Target, a lysozyme inhibitor LprI-like N-terminal domain-containing protein from Pseudomonadaceae: MTMPTLYKYLSLVFLPLTAWADYDMQYQACLDASGAINNASVAGCAEGVSEAAKKEMNRVYQQLFLKLQEGAPQDAQQLEATQKAWLIYRNSQCDLQGKHVGSPMYYTCPMQLNIQRVEELKFLLENGD

Starting design, a 76-residue minibinder: DEEQIKLAKELLEILEARSEDIYKKAKIALAKLVVALEKIDDEELDEIADEIYEAIEARDYEKAIEAVKKGLKKLQ

Structure prediction before any mutation:
Amino acid sequence: MTMPTLYKYLSLVFLPLTAWADYDMQYQACLDASGAINNASVAGCAEGVSEAAKKEMNRVYQQLFLKLQEGAPQDAQQLEATQKAWLIYRNSQCDLQGKHVGSPMYYTCPMQLNIQRVEELKFLLENGD
Amino acid sequence: DEEQIKLAKELLEILEARSEDIYKKAKIALAKLVVALEKIDDEELDEIADEIYEAIEARDYEKAIEAVKKGLKKLQ
Repeated sequence: MTMPTLYKYLSLVFLPLTAWADYDMQYQACLDASGAINNASVAGCAEGVSEAAKKEMNRVYQQLFLKLQEGAPQDAQQLEATQKAWLIYRNSQCDLQGKHVGSPMYYTCPMQLNIQRVEELKFLLENGD
Repeated sequence: DEEQIKLAKELLEILEARSEDIYKKAKIALAKLVVALEKIDDEELDEIADEIYEAIEARDYEKAIEAVKKGLKKLQ
């Protein structure tokens, strides 16, 4: 393997990070700084990352909604319907996980679902017409 | 901040008019304001925009009006 070939593979490693990678690093850094992984540190770290992801989700949603409203108003209405259904799903799913998997899920489940939704909305915003 | 102030005032007018289509009009006006606020990149204004969004979705237009006024005070 020559140096130019290794550089090509290293360039692939430096592809833009997804929201998952960015938020996961924030979450892990918070856990590392807490010194212990327990219900309190998990809840605190997950809540902070979850709130950050929620803010980004809301900003991306509004950008996408305006873009669709300008070019395809029926699709803006469809987006609104998907967001409302998703919020119901997130809240209901995370309540089930908290009750039946464990109380940290009240915090980690919304964090994970908020991050996933950011990626879904960004995909539509960046790859839609 | 001239564009952001204009858009926030337009949203406030929609919310205060209380027309039957207030929900539809407010959503569009909010989206325009949020896009314009990206140019400022101010964390407190972003939090206020989230308050407005949540209030509109809850159909609590008095709370939305209060949040828009808070945003205008910050912008001015």

The site is a helical surface of the target, with a basic patch (Lys54, Lys55, Arg59), a polar middle (Asn58, Gln62, Gln63), and hydrophobic side chains (Tyr61, Phe65, Leu66) near Glu80 and Lys84. The binder meets it with helices 2 and 3.

All structures and effects on binding here are computed predictions, not measurements. Each variant makes two changes to the parent sequence, meaning the best binder so far.

## Variant 1

Problem: Do Ala31→Leu and Glu54→Ile leave binding better or worse than in the parent sequence?

Solution: Far worse, by prediction. In the parent, Ala31 rests against target Leu66, and binder Glu54 forms a salt bridge with target Lys54. The variant has no reliable placement on the target. Crowding by leucine, loss of the charge pair, or both could be responsible.

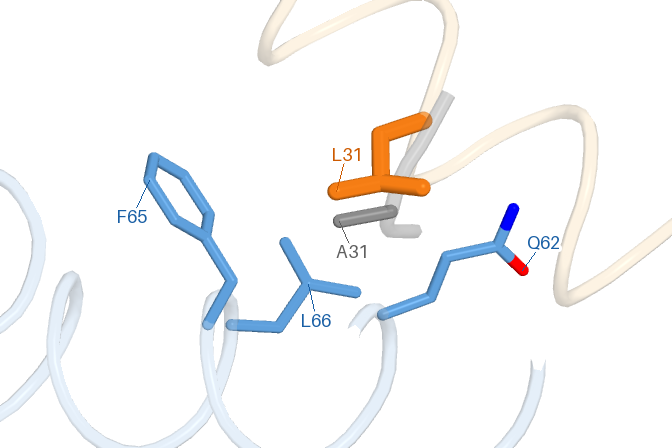
Ala31→Leu, with the old side chain gray, the new one orange, and target Gln62, Phe65 and Leu66 blue. These views use one predicted model apiece and draw its polar contacts as dashes; some don't hold up in repeat predictions, and the text doesn't count them.

## Variant 2

Problem: Would Tyr23→Asn and Tyr53→Ser make binding worse or better?

Solution: Worse, as modelled. Binder Tyr23 hydrogen-bonds to target Glu80 and Lys84, whereas asparagine makes no lasting contact. Binder Tyr53 lies against target Asn58 and Tyr61, whereas serine only grazes target Gln62. Both replacements seem too short to do the tyrosines' work.

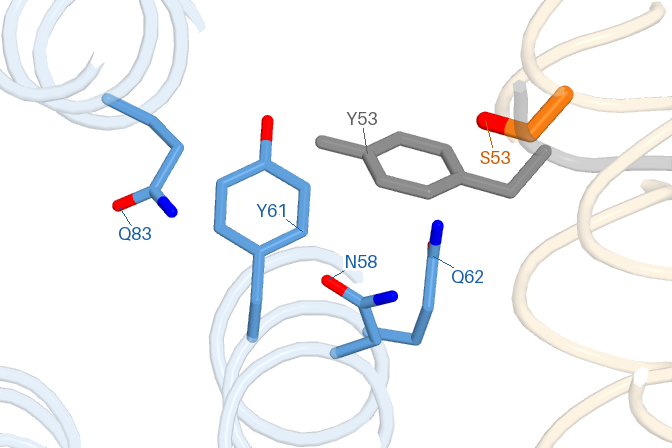
Tyr53→Ser beside target Asn58, Tyr61 and Gln62.

## Variant 3

Problem: Would Val35→Tyr and Glu38→Tyr make the binder better?

Solution: Probably not; predicted binding is far worse. Binder Val35 touches target Gln63 and Leu66, and binder Glu38 pairs with target Arg59. No convincing complex remains, perhaps because two bulky rings fit poorly and neither supplies the lost negative charge.

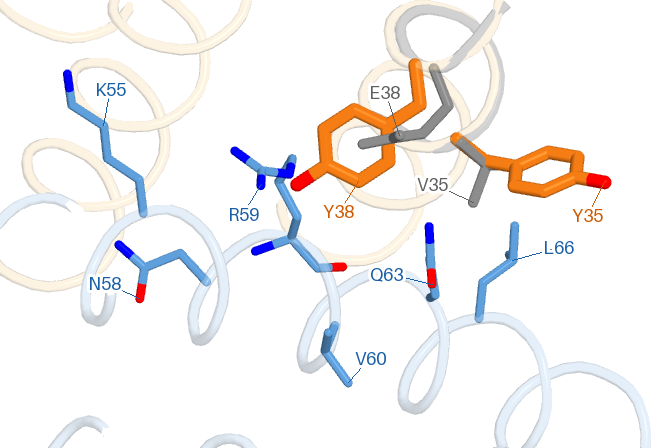
Val35→Tyr and Glu38→Tyr laid onto the parent's pose, near target Arg59, Gln63 and Leu66.

## Variant 4

Problem: Do Ala31→Tyr and Glu38→Gln reduce the binder's hold on the target?

Solution: Yes, the predicted hold is greatly reduced, and the binder's position becomes uncertain. Tyrosine puts a large ring where a methyl group meets target Leu66, while neutral glutamine cannot keep the salt bridge to target Arg59. Either could do the damage.

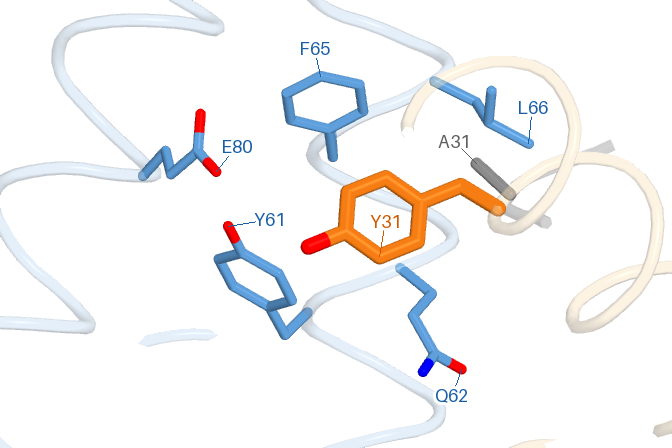
Ala31→Tyr among target Tyr61, Gln62, Phe65 and Leu66.

## Variant 5

Problem: Do Leu30→Phe and Ala31→Leu give better affinity than the parent sequence has?

Solution: No, much poorer predicted affinity. In the parent, Leu30 only brushes target Gln62, and its neighbour Ala31 sits on target Leu66. Enlarging both leaves no dependable binding arrangement, possibly because helix 2 can no longer come close enough.

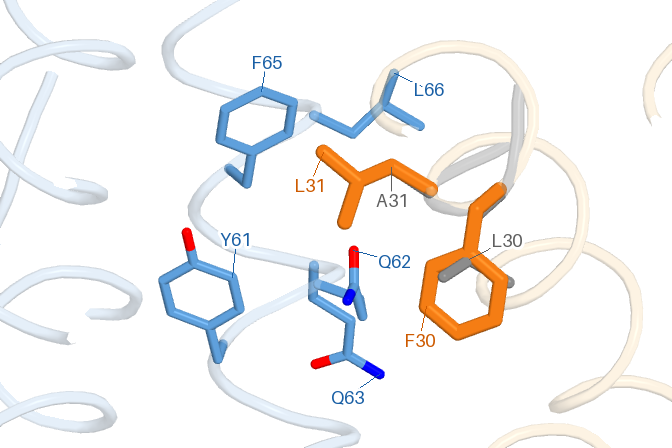
Leu30→Phe and Ala31→Leu laid onto the parent's pose, near target Gln62, Phe65 and Leu66.

## Variant 6

Problem: Is binding better or worse with Glu43→Asp and Tyr53→Trp?

Solution: Better, by prediction, and both changes join the parent sequence. Binder Glu43 hardly reaches target Lys55, but aspartate forms a salt bridge with it. Tryptophan keeps the packing against target Asn58 and Tyr61 with a broader ring. Either change may supply the gain.

Elsewhere, binder Ala31 gains contact with target Gln62, binder Val35 leaves target Leu66, and binder Glu47 and Glu54 lose their salt bridges to target Lys55 and Lys54.

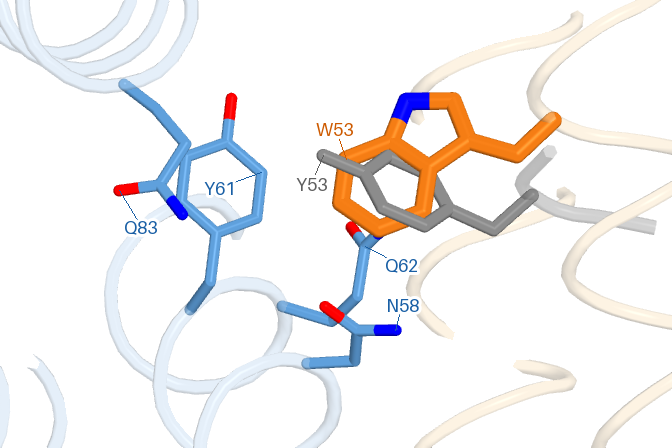
Tyr53→Trp beside target Asn58, Tyr61, Gln62 and Gln83.

## Variant 7

Problem: Hypothetically, would Lys24→Ser and Lys39→Asn worsen binding or improve it?

Solution: They greatly worsen modelled binding, leaving no trustworthy complex. Binder Lys24 only skims target Gln69, and binder Lys39 has no stable partner on the target, so the contacts do not explain this result.

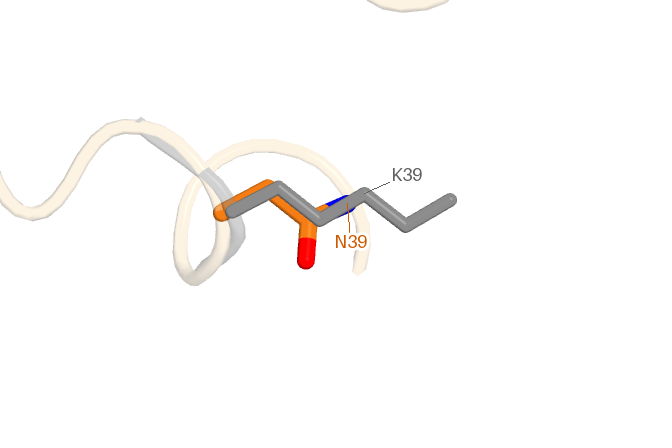
Lys39→Asn laid onto the parent's pose, with no target residue close enough to draw.

## Variant 8

Problem: Would Lys27→His and Ile28→Gln improve the binder?

Solution: Probably not; computed binding looks far worse. Binder Lys27 does two jobs, lying along target Phe65 and forming a salt bridge with target Glu80, while binder Ile28 leans on target Gln69. The variant cannot be placed reliably. Histidine, shorter and mostly neutral, probably cannot do both jobs, and glutamine gives up a hydrophobic surface.

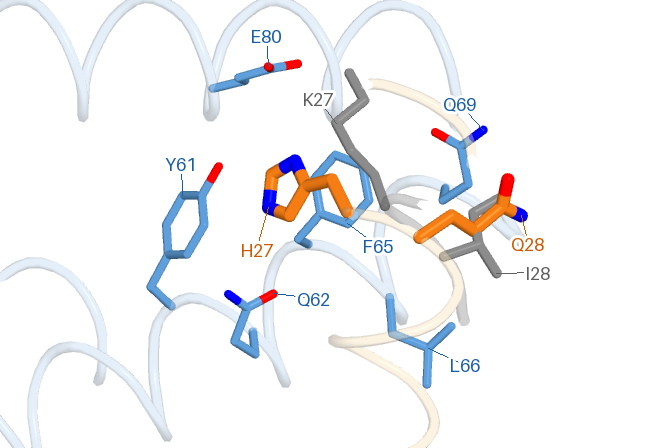
Lys27→His and Ile28→Gln near target Phe65, Gln69 and Glu80.

## Variant 9

Problem: Do Val34→Glu and Val35→Thr loosen the binder's hold?

Solution: Yes, the expected hold is far weaker, with no settled binding position. Binder Val34 contacts target Arg59 and Gln62, and binder Val35 contacts target Gln62 and Gln63. Although these partners are polar, their side chains offer carbon surfaces, and burying polar groups against them may cost favorable contacts with water.

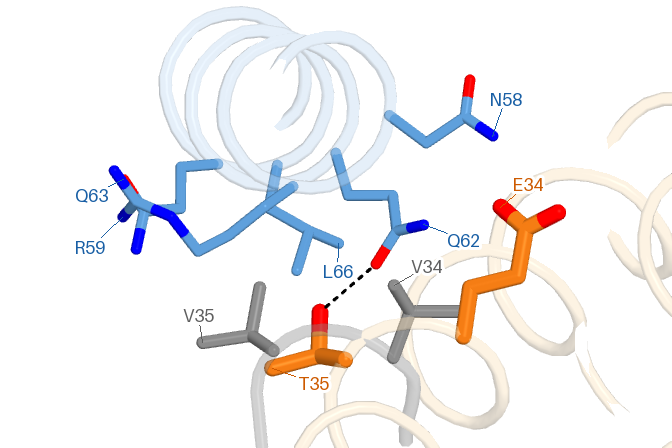
Val34→Glu and Val35→Thr facing target Arg59, Gln62 and Gln63.

## Variant 10

Problem: Do Ala31→Val and Glu38→Asp give the binder better affinity?

Solution: No, predicted affinity is far poorer, and no credible complex emerges. Binder Ala31 nestles against target Gln62 and Leu66, while binder Glu38 lies on target Arg59 and hydrogen-bonds to target Gln63. Even valine may be too large, though this pair alone cannot separate that from shortening the acid.

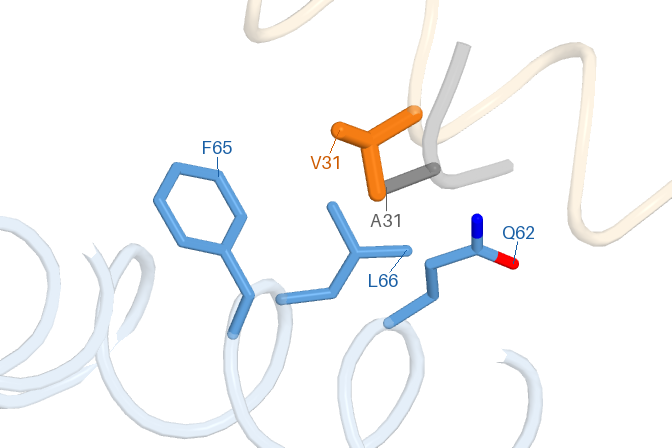
Ala31→Val against target Gln62, Phe65 and Leu66.

## Variant 11

Problem: Do Tyr23→Gln and Val35→His leave binding better or worse?

Solution: Far worse, as computed, with the binder's placement unresolved. Glutamine may not reach target Glu80 and Lys84 as the tyrosine does. The histidine ring may also fit badly where compact valine meets target Gln62 and Gln63.

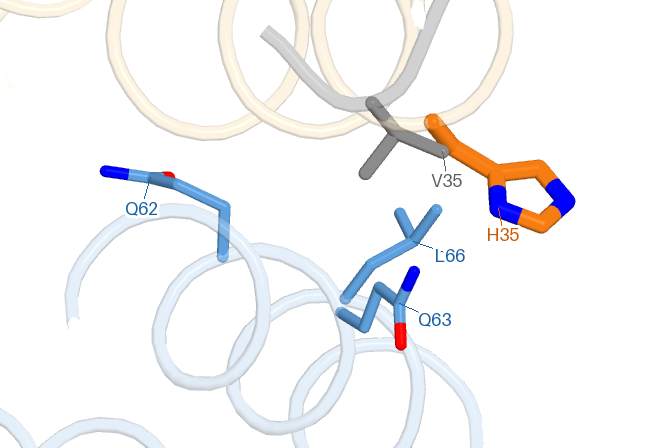
Val35→His beside target Gln62, Gln63 and Leu66.

## Variant 12

Problem: Would Leu37→Tyr and Lys39→Tyr make binding worse or better?

Solution: Much worse, by prediction, and no clear bound arrangement appears. Binder Leu37 makes only glancing contact with target Arg59, and binder Lys39 has no lasting contact, so the interface offers no evident cause.

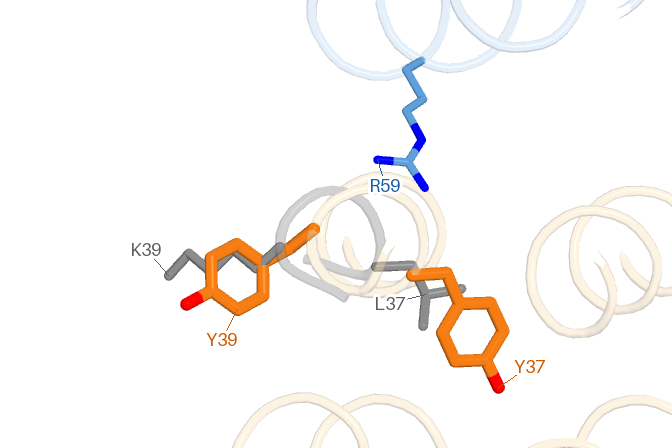
Leu37→Tyr and Lys39→Tyr laid onto the parent's pose, with target Arg59.

## Variant 13

Problem: Would Ala31→Leu and Asp46→Trp make a better binder?

Solution: Probably not; modelled binding is far worse, without a reliable complex. In the parent, Asp46 forms salt bridges with target Lys55 and Arg59, which tryptophan cannot do. Leucine may again crowd target Gln62 and Leu66.

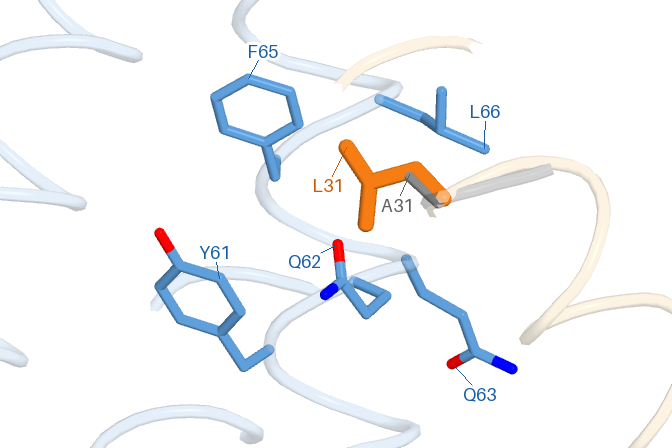
Ala31→Leu laid onto the parent's pose, near target Gln62, Phe65 and Leu66.

## Variant 14

Problem: Do Asp46→Glu and Trp53→Thr reduce the hold on the target?

Solution: Yes, the predicted hold is reduced. Binder Glu46 keeps the salt bridge to target Arg59 but not to target Lys55, which pairs with binder Glu47 instead. Threonine touches and hydrogen-bonds to target Asn58 but loses target Tyr61. Together with the earlier serine, this suggests that binder position 53 benefits from an aromatic ring.

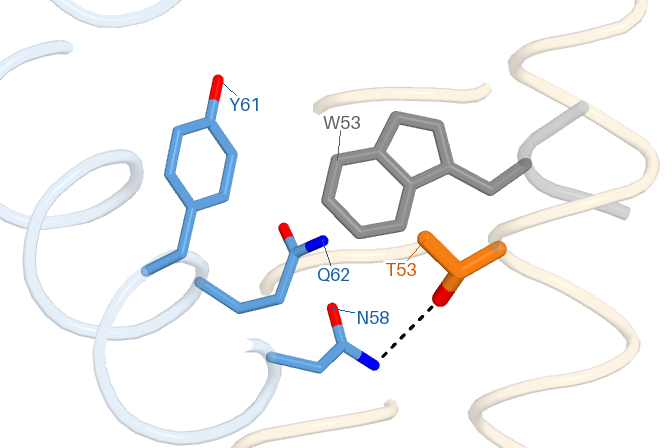
Trp53→Thr beside target Asn58, Tyr61 and Gln62.

## Variant 15

Problem: Do Lys32→His and Asp46→Asn raise affinity above that of the parent sequence?

Solution: No, computed affinity falls sharply, and the binding position is uncertain. Binder Lys32 lies against target Leu66, a contact that histidine may not reproduce. Asparagine keeps the shape of aspartate but lacks its charge, plausibly weakening attraction to target Lys55 and Arg59.

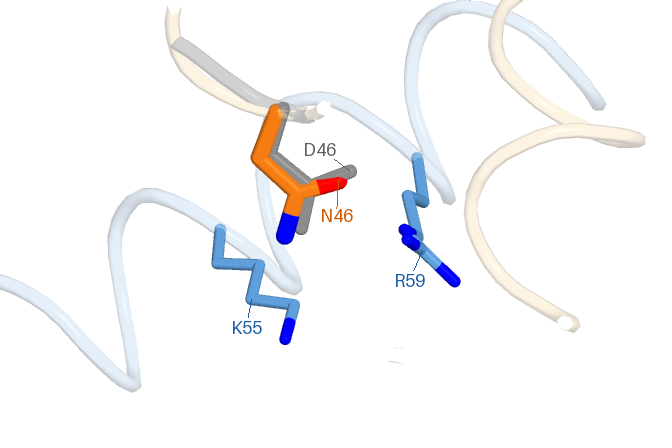
Asp46→Asn laid onto the parent's pose, near target Lys55 and Arg59.

## Variant 16

Problem: Is binding better or worse after Ala31→Leu and Glu38→Gln?

Solution: Far worse, as predicted, with no convincing placement. Leucine adds bulk at target Gln62 and Leu66, and glutamine removes a negative charge beside target Arg59. Every enlargement of binder Ala31 fares badly, which suggests a tight space, although each comes with a second change.

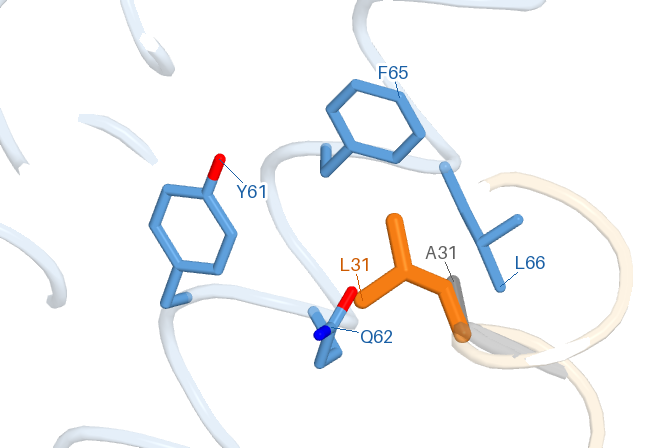
Ala31→Leu laid onto the parent's pose, among target Tyr61, Gln62, Phe65 and Leu66.

## Variant 17

Problem: Hypothetically, would Glu38→Asp and Asp50→Leu worsen binding or improve it?

Solution: They greatly improve predicted binding, and both join the parent sequence. Binder Asp38 keeps the packing on target Arg59 and the hydrogen bond to target Gln63, and adds a salt bridge to that arginine. Binder position 50 trades a hydrogen bond with target Asn58 for packing against target Lys54 and Lys55, whose long carbon stems plausibly suit leucine.

Target Asn58 now meets binder Val34 and hydrogen-bonds to the backbone of binder Ala49, while binder Leu30 settles against target Gln62. Neither change can take sole credit, but the presence of Asp38 here points to Val31 as the likelier trouble in variant 10.

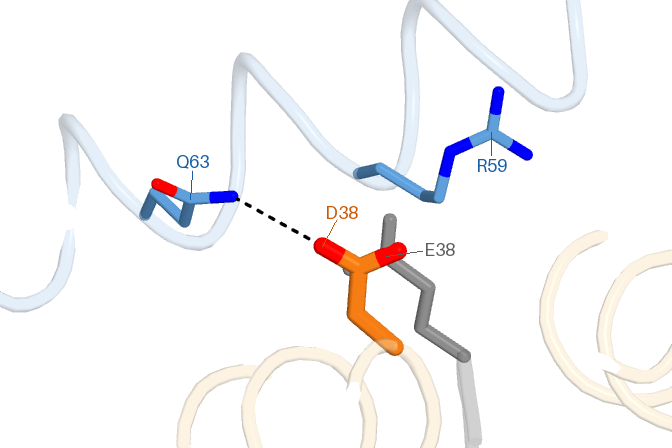
Glu38→Asp beside target Arg59 and Gln63.

## Variant 18

Problem: Would Asp46→Glu and Leu50→Gln make the binder better?

Solution: Probably not; expected binding is far worse. Glutamine restores a hydrogen bond to target Asn58 but gives up the packing on target Lys54 and Lys55. Binder Glu46 loses the salt bridge to target Arg59 and only brushes the basic patch, and binder Asp38 loses its hydrogen bond to target Gln63. The regained bond seems poor compensation.

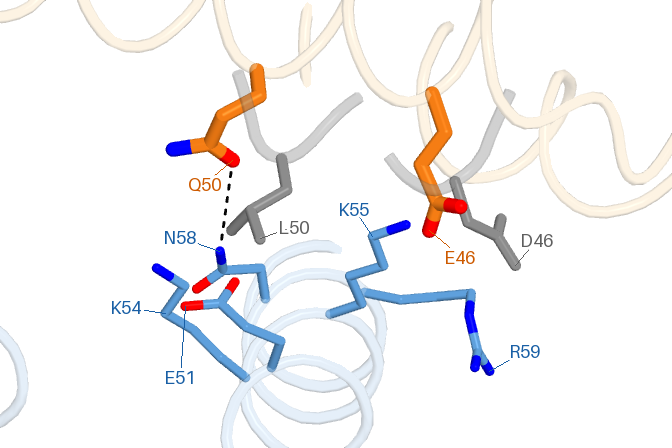
Asp46→Glu and Leu50→Gln near target Lys54, Lys55, Asn58 and Arg59.

## Variant 19

Problem: Do Leu50→Ile and Glu57→Pro weaken the binder's hold?

Solution: No, the predicted hold is about the same, and the parent sequence stays. Isoleucine covers target Lys54 and Lys55 as leucine does, suggesting that either hydrophobic shape serves. Proline removes a negative charge near target Glu80 and lightly touches target Lys84. Any relief from repulsion may be offset by other shifts, such as the lost hydrogen bond between binder Asp38 and target Gln63.

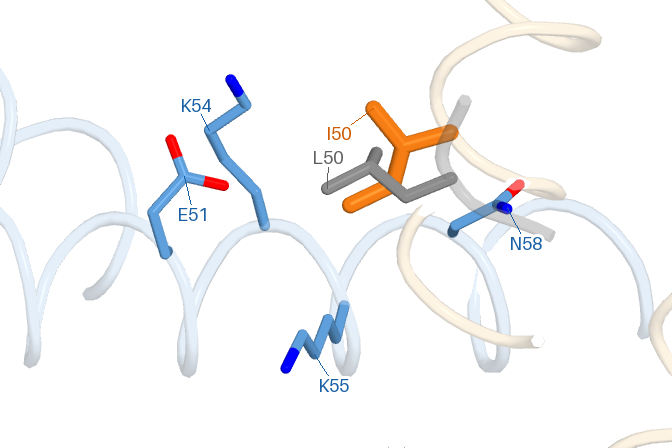
Leu50→Ile beside target Glu51, Lys54, Lys55 and Asn58.

## What the target wants

The best design is variant 17, which carries Glu38→Asp, Glu43→Asp, Asp50→Leu and Tyr53→Trp. It is predicted to bind far better than the starting design, with a confidently modelled interface.

Final sequence: DEEQIKLAKELLEILEARSEDIYKKAKIALAKLVVALDKIDDDELDEIALEIWEAIEARDYEKAIEAVKKGLKKLQ

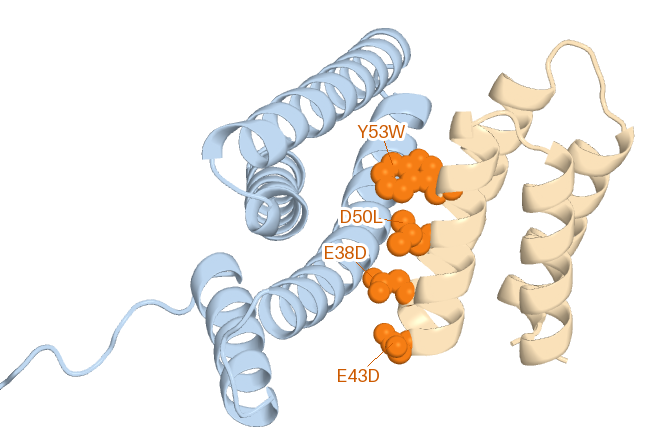
The final complex, with the target pale blue, the binder pale orange, and side chains that differ from the start as orange spheres.

On binder helix 2, the predictions favor a compact nonpolar centre: Ala31 against target Gln62, Phe65 and Leu66, and valines at 34 and 35 against target Asn58, Gln62 and Gln63. At one end, they favor keeping binder Tyr23 and Lys27, which are long enough to reach target Glu80.

At the target's basic patch, they favor charge and packing together. Binder aspartates at 38, 43 and 46 pair with target Arg59 or Lys55, while leucine or isoleucine at 50 lies against target Lys54 and Lys55. A large aromatic at binder position 53 completes the interface, with tryptophan touching target Met57, Asn58, Tyr61 and Gln83.

The predictions disfavor bulk at binder positions 31 and 35, polar replacements at 34 and 50, smaller residues at 23 and 53, and loss of charge at 27, 38 or 46. Variants that replace binder Lys39 also fare badly, without an evident cause at the interface. Since all changes come in pairs, each single-position preference remains an inference.